The starting design was an 89-residue helical minibinder that laid its second and third helices across a sheet and the neighbouring loops of its target, the endoribonuclease YbeY from Eubacteriales. All structures and binding outcomes described here were computed, not measured at the bench.

Target sequence: MKHAIYFQNRQKVVSITPAIRALVRRAVAETLREEAFPHPAEISVSFVDSEEIHALNLSYRGKDKPTDVLSFPMAREEEAGDIDPGNGAVLLGDIVICAEKAISQAQEYGHSPEREFAFLAVHSTLHLLGYDHESAAEDEVYMNQTQEKILTKIGATRT

Starting binder: MTKELLEKLFESLMENKEKILEEVKEQNQIALSLLLNEKKEEFVKKNKDIVSEKELIKAFLIFMKEVKKRFRELAEEKYGKDFDNEDSN

Structure prediction before any mutation:
Amino acid sequence: MKHAIYFQNRQKVVSITPAIRALVRRAVAETLREEAFPHPAEISVSFVDSEEIHALNLSYRGKDKPTDVLSFPMAREEEAGDIDPGNGAVLLGDIVICAEKAISQAQEYGHSPEREFAFLAVHSTLHLLGYDHESAAEDEVYMNQTQEKILTKIGATRT
Amino acid sequence: MTKELLEKLFESLMENKEKILEEVKEQNQIALSLLLNEKKEEFVKKNKDIVSEKELIKAFLIFMKEVKKRFRELAEEKYGKDFDNEDSN
């Protein structure tokens, strides 16, 4: 099953390498496969700076602070899996990654930058699919376990 | 009936034509997607008494590629075919 994953780089602070884009593409695709998403999906992934994600977080979440990633689902979890798209892909939504925060978190956690970008991509794809670790405790455990499983499968090692 | 939902969706978005065309011109994928999601919510709220909410969301998700194509064509009519040339500066 082939998903349509589109990239837009809107910041100049961090180099978004082909390796980062390739690993993020695999992370999104493997998350959809692991969750048995039944259709080709369309997802956009945007890399932004701290200022832009802060503005988005304030405008669309009411939170006056930067964050590492935002996800904006176009469909609810139930609808995303239950749609008959015909010959088309399901428009699943958008992922916005703060490139600066990914780098600083990679340093803090002792990961490569590539692994941190992949982690944020898996995490945010699960959110697009309707998981919410802040309002459902069982989602937190499932998301943590699933994120590590997927990162291992795509070769996003800590080293 | 599904073609009728596509046209109803398109007409609903045309109520905000100028905003949509501006986001297309600016090539801001995030801003365009967020605007379209806001309009999805409005489309569903306005039409849920006629068809089910599930069918309205389905129509939005399935037909959005065709709707985006129509708005790109309108933007080309308004701004010219090179409006999205990023190397103009």

From the binder's second helix, Ile30 and Leu34 rested on a patch including target Leu56, Tyr60 and Phe72, while Ser33 hydrogen-bonded to target Asp94. The third helix set Leu61 against target Met74, Ala75 and Ile83, with salt bridges nearby to target Arg76 and Asp82.

Step 1 changed the binder by Asn28→Gly + Lys40→Glu + Met64→Ala. Asn28 had grazed target Arg10, Lys40 had hydrogen-bonded to the backbone of target Met74, and Met64 had leaned on target Leu91. Predicted binding was much stronger, and this became the running best. The new residues made only glancing contacts, but the binder shifted, bringing Gln29 against target Tyr6, Gln8 and Ser44. That reseating may explain the gain, though no single change can be credited.

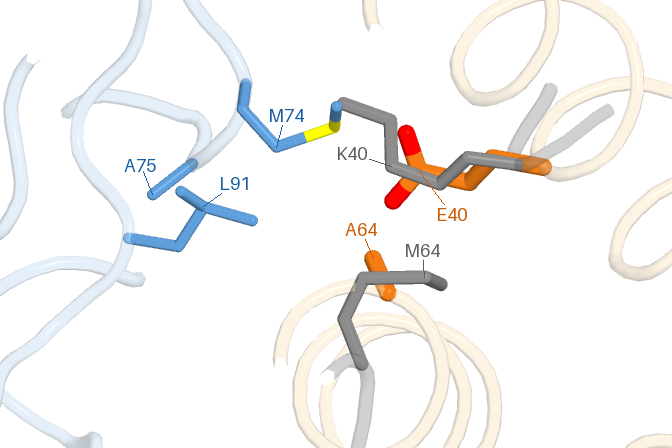
Lys40→Glu + Met64→Ala near target Met74 and Leu91, with old side chains gray, new ones orange and target residues blue. Each close-up shows one of several predicted models, with close polar atoms joined by dashes; the text goes by what most predictions agree on, which may be fewer bonds.

Step 2 tried Ser33→Ala + Asn37→Trp + Asp87→Asn. Ser33 had bonded to target Asp94, Asn37 had lain against target Met74, and Asp87 had brushed target Asn9. Predicted binding was sharply reduced, and the binder could not be placed reliably. A lost hydroxyl or a crowding indole could be responsible.

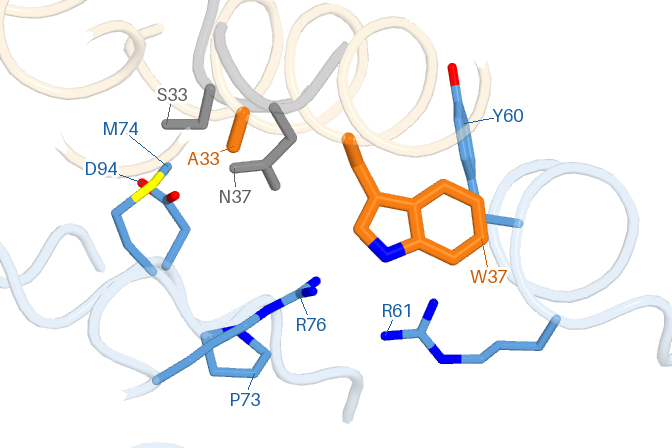
Asn37→Trp + Ser33→Ala with target Tyr60, Met74 and Asp94.

Step 3 was Leu34→Met + Arg72→Thr + Asp84→Trp. Leu34 had sat on target Tyr60 and Phe72, Arg72 had covered target Tyr6 and paired with target Glu42, and Asp84 had skimmed target Asn9. Predicted binding was weaker. Methionine kept both aromatic partners and tryptophan made only light contact, while Thr72 lost hold of the target and Gln29 gave up backbone hydrogen bonds. Those losses seem the likelier cause.

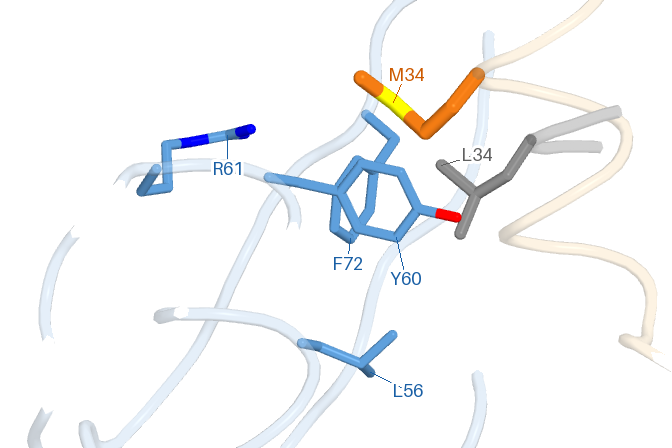
Leu34→Met beside target Leu56, Tyr60 and Phe72.

In step 4, Lys54→Tyr + Lys68→Ala replaced lysines that had formed salt bridges with target Asp82 and Asp94, respectively; Lys68 had also lain along target Leu91. The result was far weaker predicted binding, with no dependable pose. Leaving the acids without these partners was probably costly.

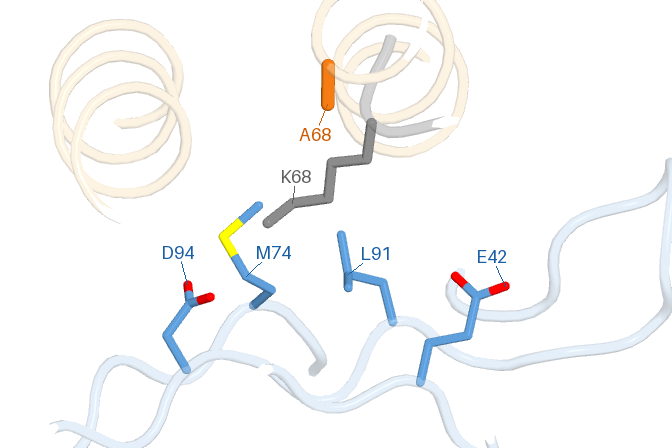
Lys68→Ala with target Glu42, Leu91 and Asp94.

Step 5 made one change, Leu34→Phe, at the contact with target Tyr60 and Phe72. Predicted binding was reduced. The ring kept target Tyr60 but lost target Phe72, suggesting that a branched aliphatic side chain fitted this aromatic pair better than a larger, flat one.

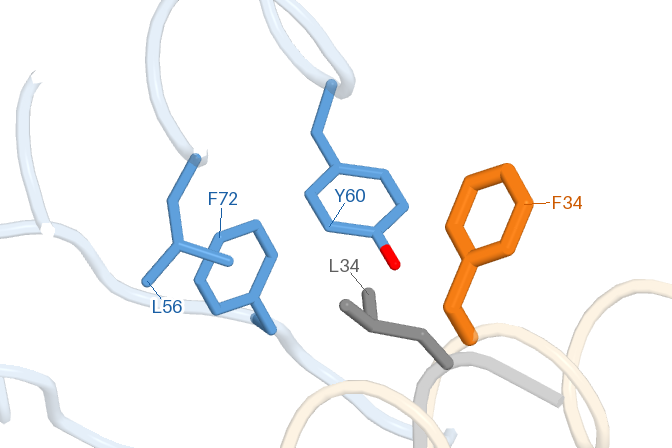
Leu34→Phe among target Leu56, Tyr60 and Phe72.

Step 6 combined Lys68→Glu + Arg72→Lys + Ser88→Glu. Lys68 and Arg72 had paired with target Asp94 and Glu42, while Ser88 had no regular partner. Predicted binding was greatly reduced. No trustworthy pose emerged, but a carboxylate facing target Asp94 would plausibly turn attraction into repulsion.

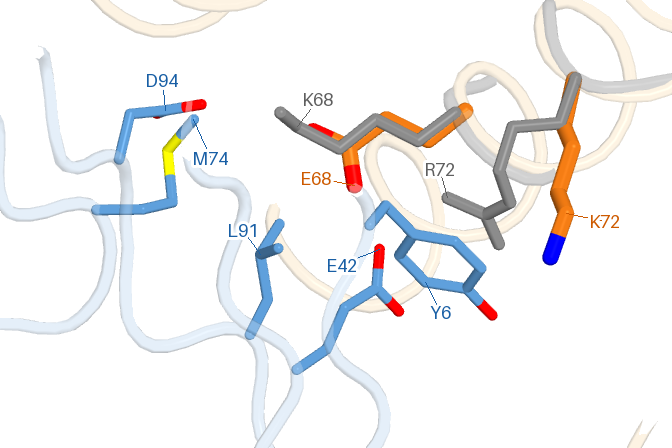
Lys68→Glu + Arg72→Lys laid onto the earlier pose, with target Tyr6, Glu42 and Asp94.

Step 7 brought Gln29→Gly + Asn37→Lys + Ser88→Lys. Gln29 had hydrogen-bonded to target Tyr6, Gln8 and Ser46, Asn37 had touched target Met74, and Ser88 had been free. Predicted binding was much weaker, and the binder's placement was uncertain. Removing the glutamine from the target's sheet may have contributed.

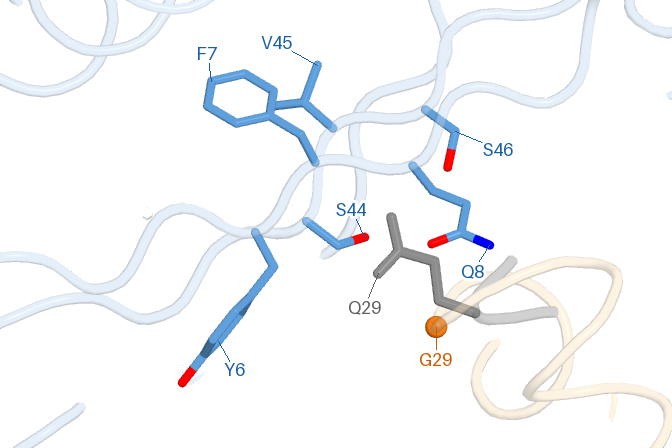
Gln29→Gly beside target Tyr6, Gln8, Ser44 and Ser46.

Step 8, Gly28→Asn + Gln29→Gly + Ser88→Lys, repeated two of those changes and replaced a glycine that had grazed target Gln8 and Arg10. Predicted binding was weaker than for the running best. In a shifted pose, Gly29 held nothing, while Asn28 and Lys88 touched the target only lightly. The missing glutamine network was again a reasonable suspect.

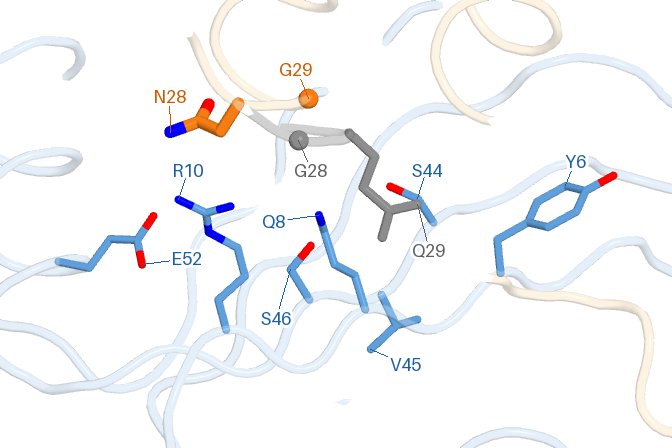
Gln29→Gly + Gly28→Asn with target Gln8, Arg10, Ser44 and Glu52.

Step 9 introduced Ile30→Asn + Leu61→His. Ile30 had nestled against target Ser46, Leu56 and Val96, and Leu61 against target Met74, Ala75 and Ile83. A large reduction in predicted binding followed, without a reliable pose. Polar groups probably suited these mostly greasy patches poorly, though the changes were not tested apart.

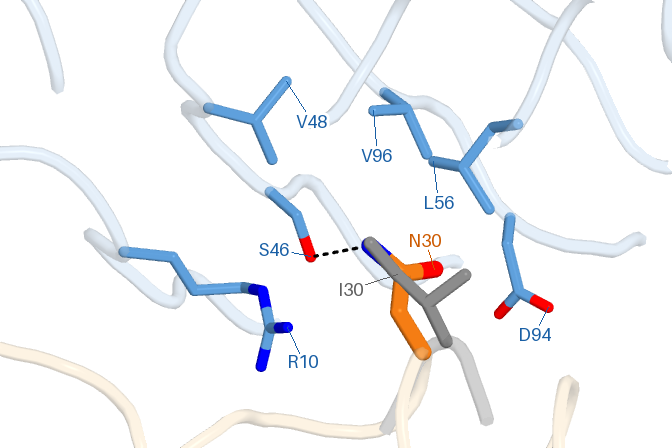
Ile30→Asn among target Ser46, Leu56 and Val96.

Step 10 was Gln29→His alone, at the residue bonded to target Tyr6, Gln8 and Ser46. Predicted binding came out weaker. The binder moved, and histidine hydrogen-bonded only to target Ser44. Its ring presumably could not match the reach and geometry of the flexible amide.

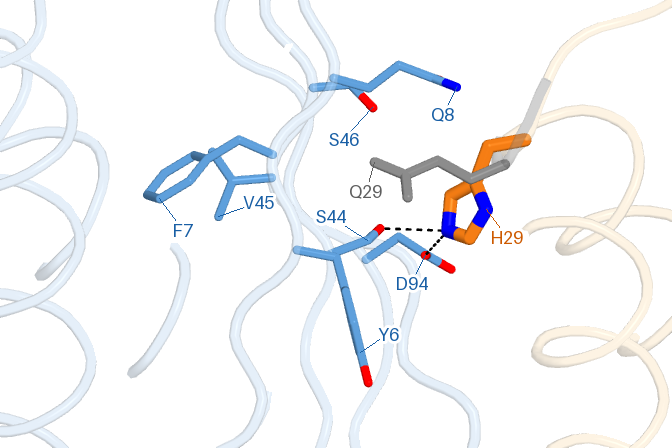
Gln29→His with target Tyr6, Gln8, Ser44 and Ser46.

Step 11 tested Ala64→Trp + Arg72→His + Glu86→His. Ala64 had just reached target Leu91, Arg72 had engaged target Tyr6 and Glu42, and Glu86 had no lasting contact. Predicted binding was severely reduced. With no credible pose to inspect, crowding at position 64 and a lost salt bridge remain conjectures.

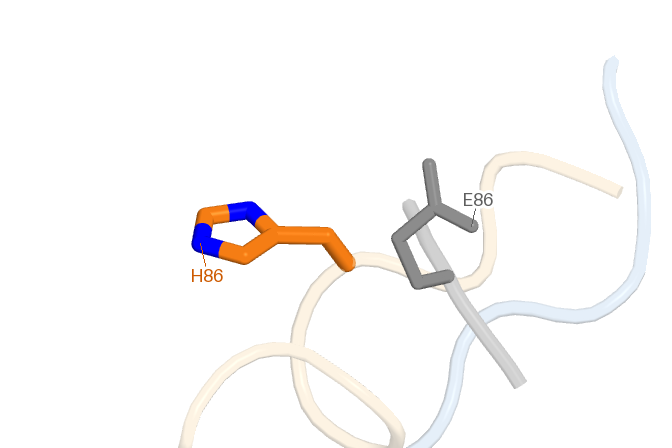
Glu86→His laid onto the earlier pose, with no target residue near enough to draw.

In step 12, Glu86→Gln neutralised that same unengaged loop residue. Predicted binding was essentially unchanged, so the step 1 design remained the running best. Gln86 also found no partner, and its charge apparently mattered little.

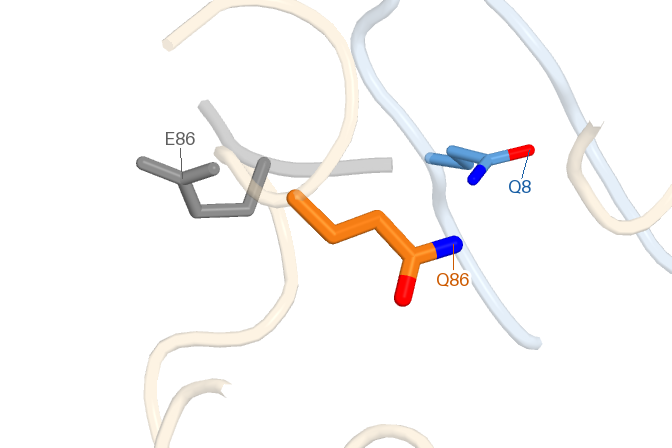
Glu86→Gln with target Gln8.

Step 13, Lys81→Ile, altered another loop residue without a steady target contact. Predicted binding was greatly improved, giving a new running best. Ile81 merely brushed target Gln8, and Gln29 added a hydrogen bond to target Ser44. These contacts hardly explain so large an effect; perhaps isoleucine helped settle the binder's tail against the sheet's edge.

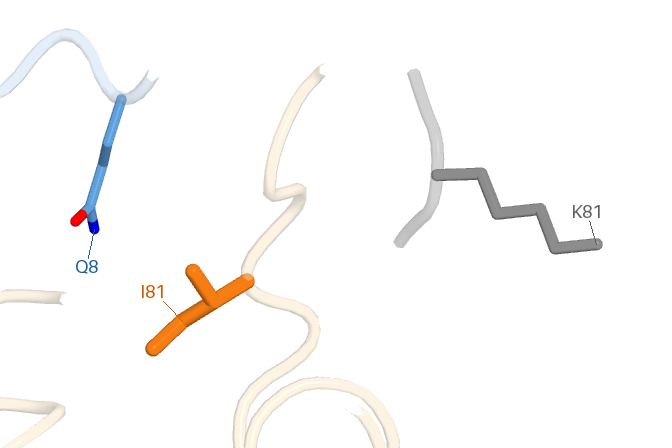
Lys81→Ile near target Gln8, with the old binder laid onto the new pose.

Step 14 made Phe83→Asp + Asp84→Arg in that tail. Phe83 had rested on target Tyr6 and Gln8, while Asp84 had paired backbones with target Phe7 and formed a salt bridge with target Arg21. Predicted binding was far weaker. Asp83 took over the salt bridge, but Arg84 only grazed target Arg25, and Gln27 and Gln29 lost hydrogen bonds. The relocated charge pair seemingly could not make up for lost aromatic packing and backbone pairing.

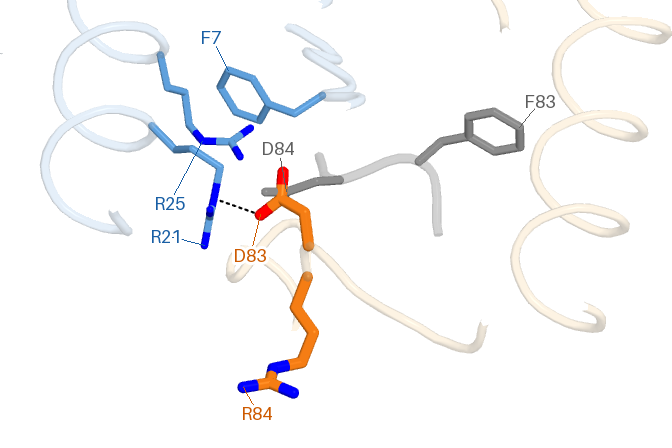
Phe83→Asp + Asp84→Arg with target Phe7, Arg21 and Arg25, the old binder laid onto the new pose.

Step 15 was Gln29→Glu + Leu34→Ala + Asn37→Lys. Gln29 had bonded across the target's sheet, Leu34 had met target Tyr60 and Phe72, and Asn37 had met target Met74. Predicted binding stayed about the same, and the changes were not kept. Glu29 sat near the like charge of target Asp94, Ala34 retained only target Tyr60, and Lys37 bonded to the backbone of target Met74. That bond and another from Gln27 to target Tyr60 may have compensated, but the contacts do not fully explain the tolerance.

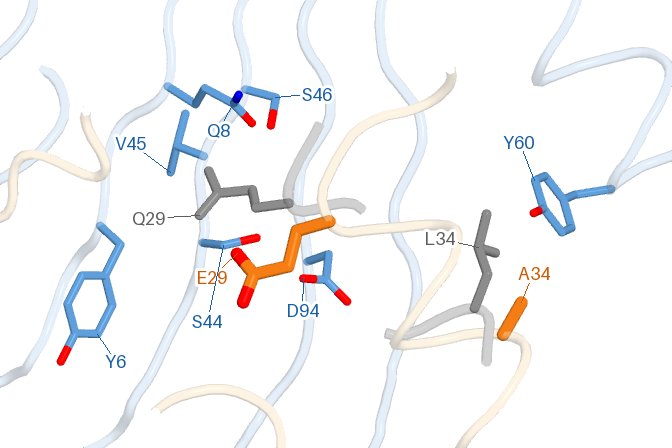
Gln29→Glu + Leu34→Ala with target Ser44, Tyr60 and Asp94.

Step 16 paired Asn37→Met + Glu41→Asp. Asn37 had lain against target Met74, and Glu41 had no consistent contact. Predicted binding improved, and both changes entered the running best. Met37 spanned target Phe72 and Met74, whereas Asp41 stayed unengaged. A flexible nonpolar chain on this hydrophobic surface is the likelier explanation, although it was not tested alone.

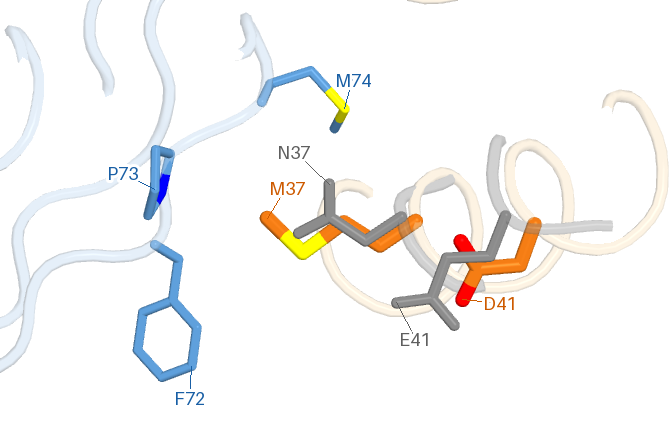
Asn37→Met + Glu41→Asp with target Phe72, Pro73 and Met74.

Step 17, Glu40→Asp + Asn89→Leu, changed residues that had lightly touched the target, the former at Met74 and the latter at Pro18 and Arg21. There was no appreciable change in predicted binding, and the running best stood. Asp40 still skimmed target Met74 and Leu89 had no stable partner, as might be expected at the interface's rim.

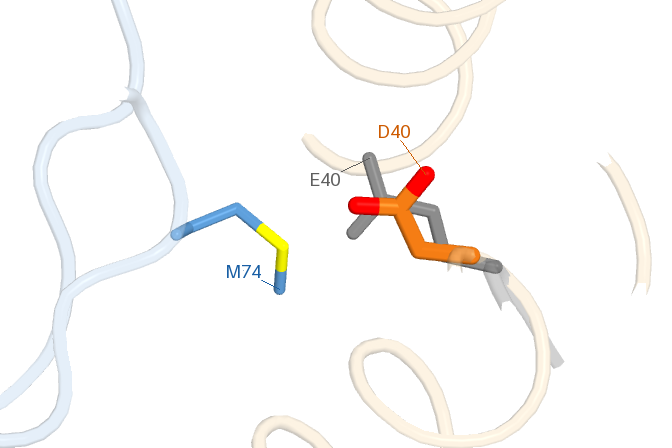
Glu40→Asp beside target Met74.

Step 18 tried Gln29→Tyr + Glu53→Tyr + Lys68→Ile. Gln29 had held its network on the sheet, Glu53 had been unengaged, and Lys68 had contacted target Ser44, Leu91 and Asp94. Predicted binding was reduced. Tyr29 kept only a backbone bond to target Gln8 and packing against target Ser44, and Ile68 kept only target Leu91. Tyr53 reached target Glu77 and Glu78, which apparently did not repay the lost polar contacts.

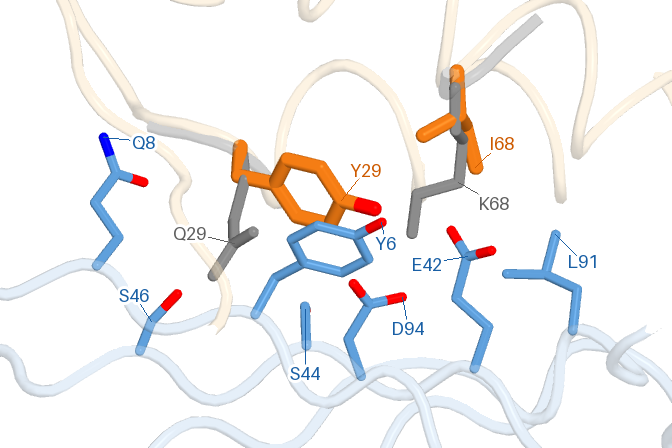
Gln29→Tyr + Lys68→Ile with target Gln8, Ser44, Leu91 and Asp94.

The best design overall was that of step 16, carrying Asn28→Gly + Asn37→Met + Lys40→Glu + Glu41→Asp + Met64→Ala + Lys81→Ile. Its predicted binding was much stronger than the starting design's, and its interface was modelled with confidence.

Final binder: MTKELLEKLFESLMENKEKILEEVKEQGQIALSLLLMEKEDEFVKKNKDIVSEKELIKAFLIFAKEVKKRFRELAEEKYGIDFDNEDSN

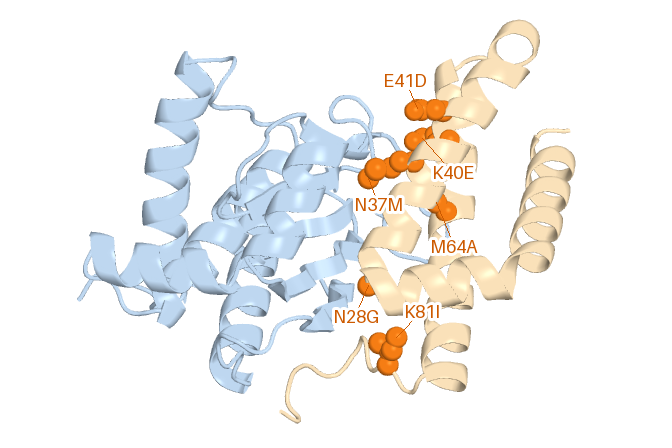
The final complex, with the target pale blue, the binder pale orange and side chains that differ from the start as orange spheres.

For this target, the predictions favor a binder that combines polar contacts on the sheet with nonpolar packing beside it. Gln29 supplied an amide near target Ser44 and Ser46, while Lys68, Arg72 and Lys54 offered positive charges to target Asp94, Glu42 and Asp82. Aliphatic side chains suited positions 30, 34, 37 and 61, around target Tyr60, Phe72, Met74 and Ile83. In the tail, the predictions favor isoleucine at 81 and keeping Phe83 and Asp84 along the sheet's edge.

Single changes support only the preferences at 29, 34 and 81, and even Gln29 and Leu34 were replaceable in one combination. With that caution, the predictions argue against rings at 29 or 34, polar residues at 30 and 61, tryptophan at 37 or 64, and removing or reversing the positive charges that face the target's acids.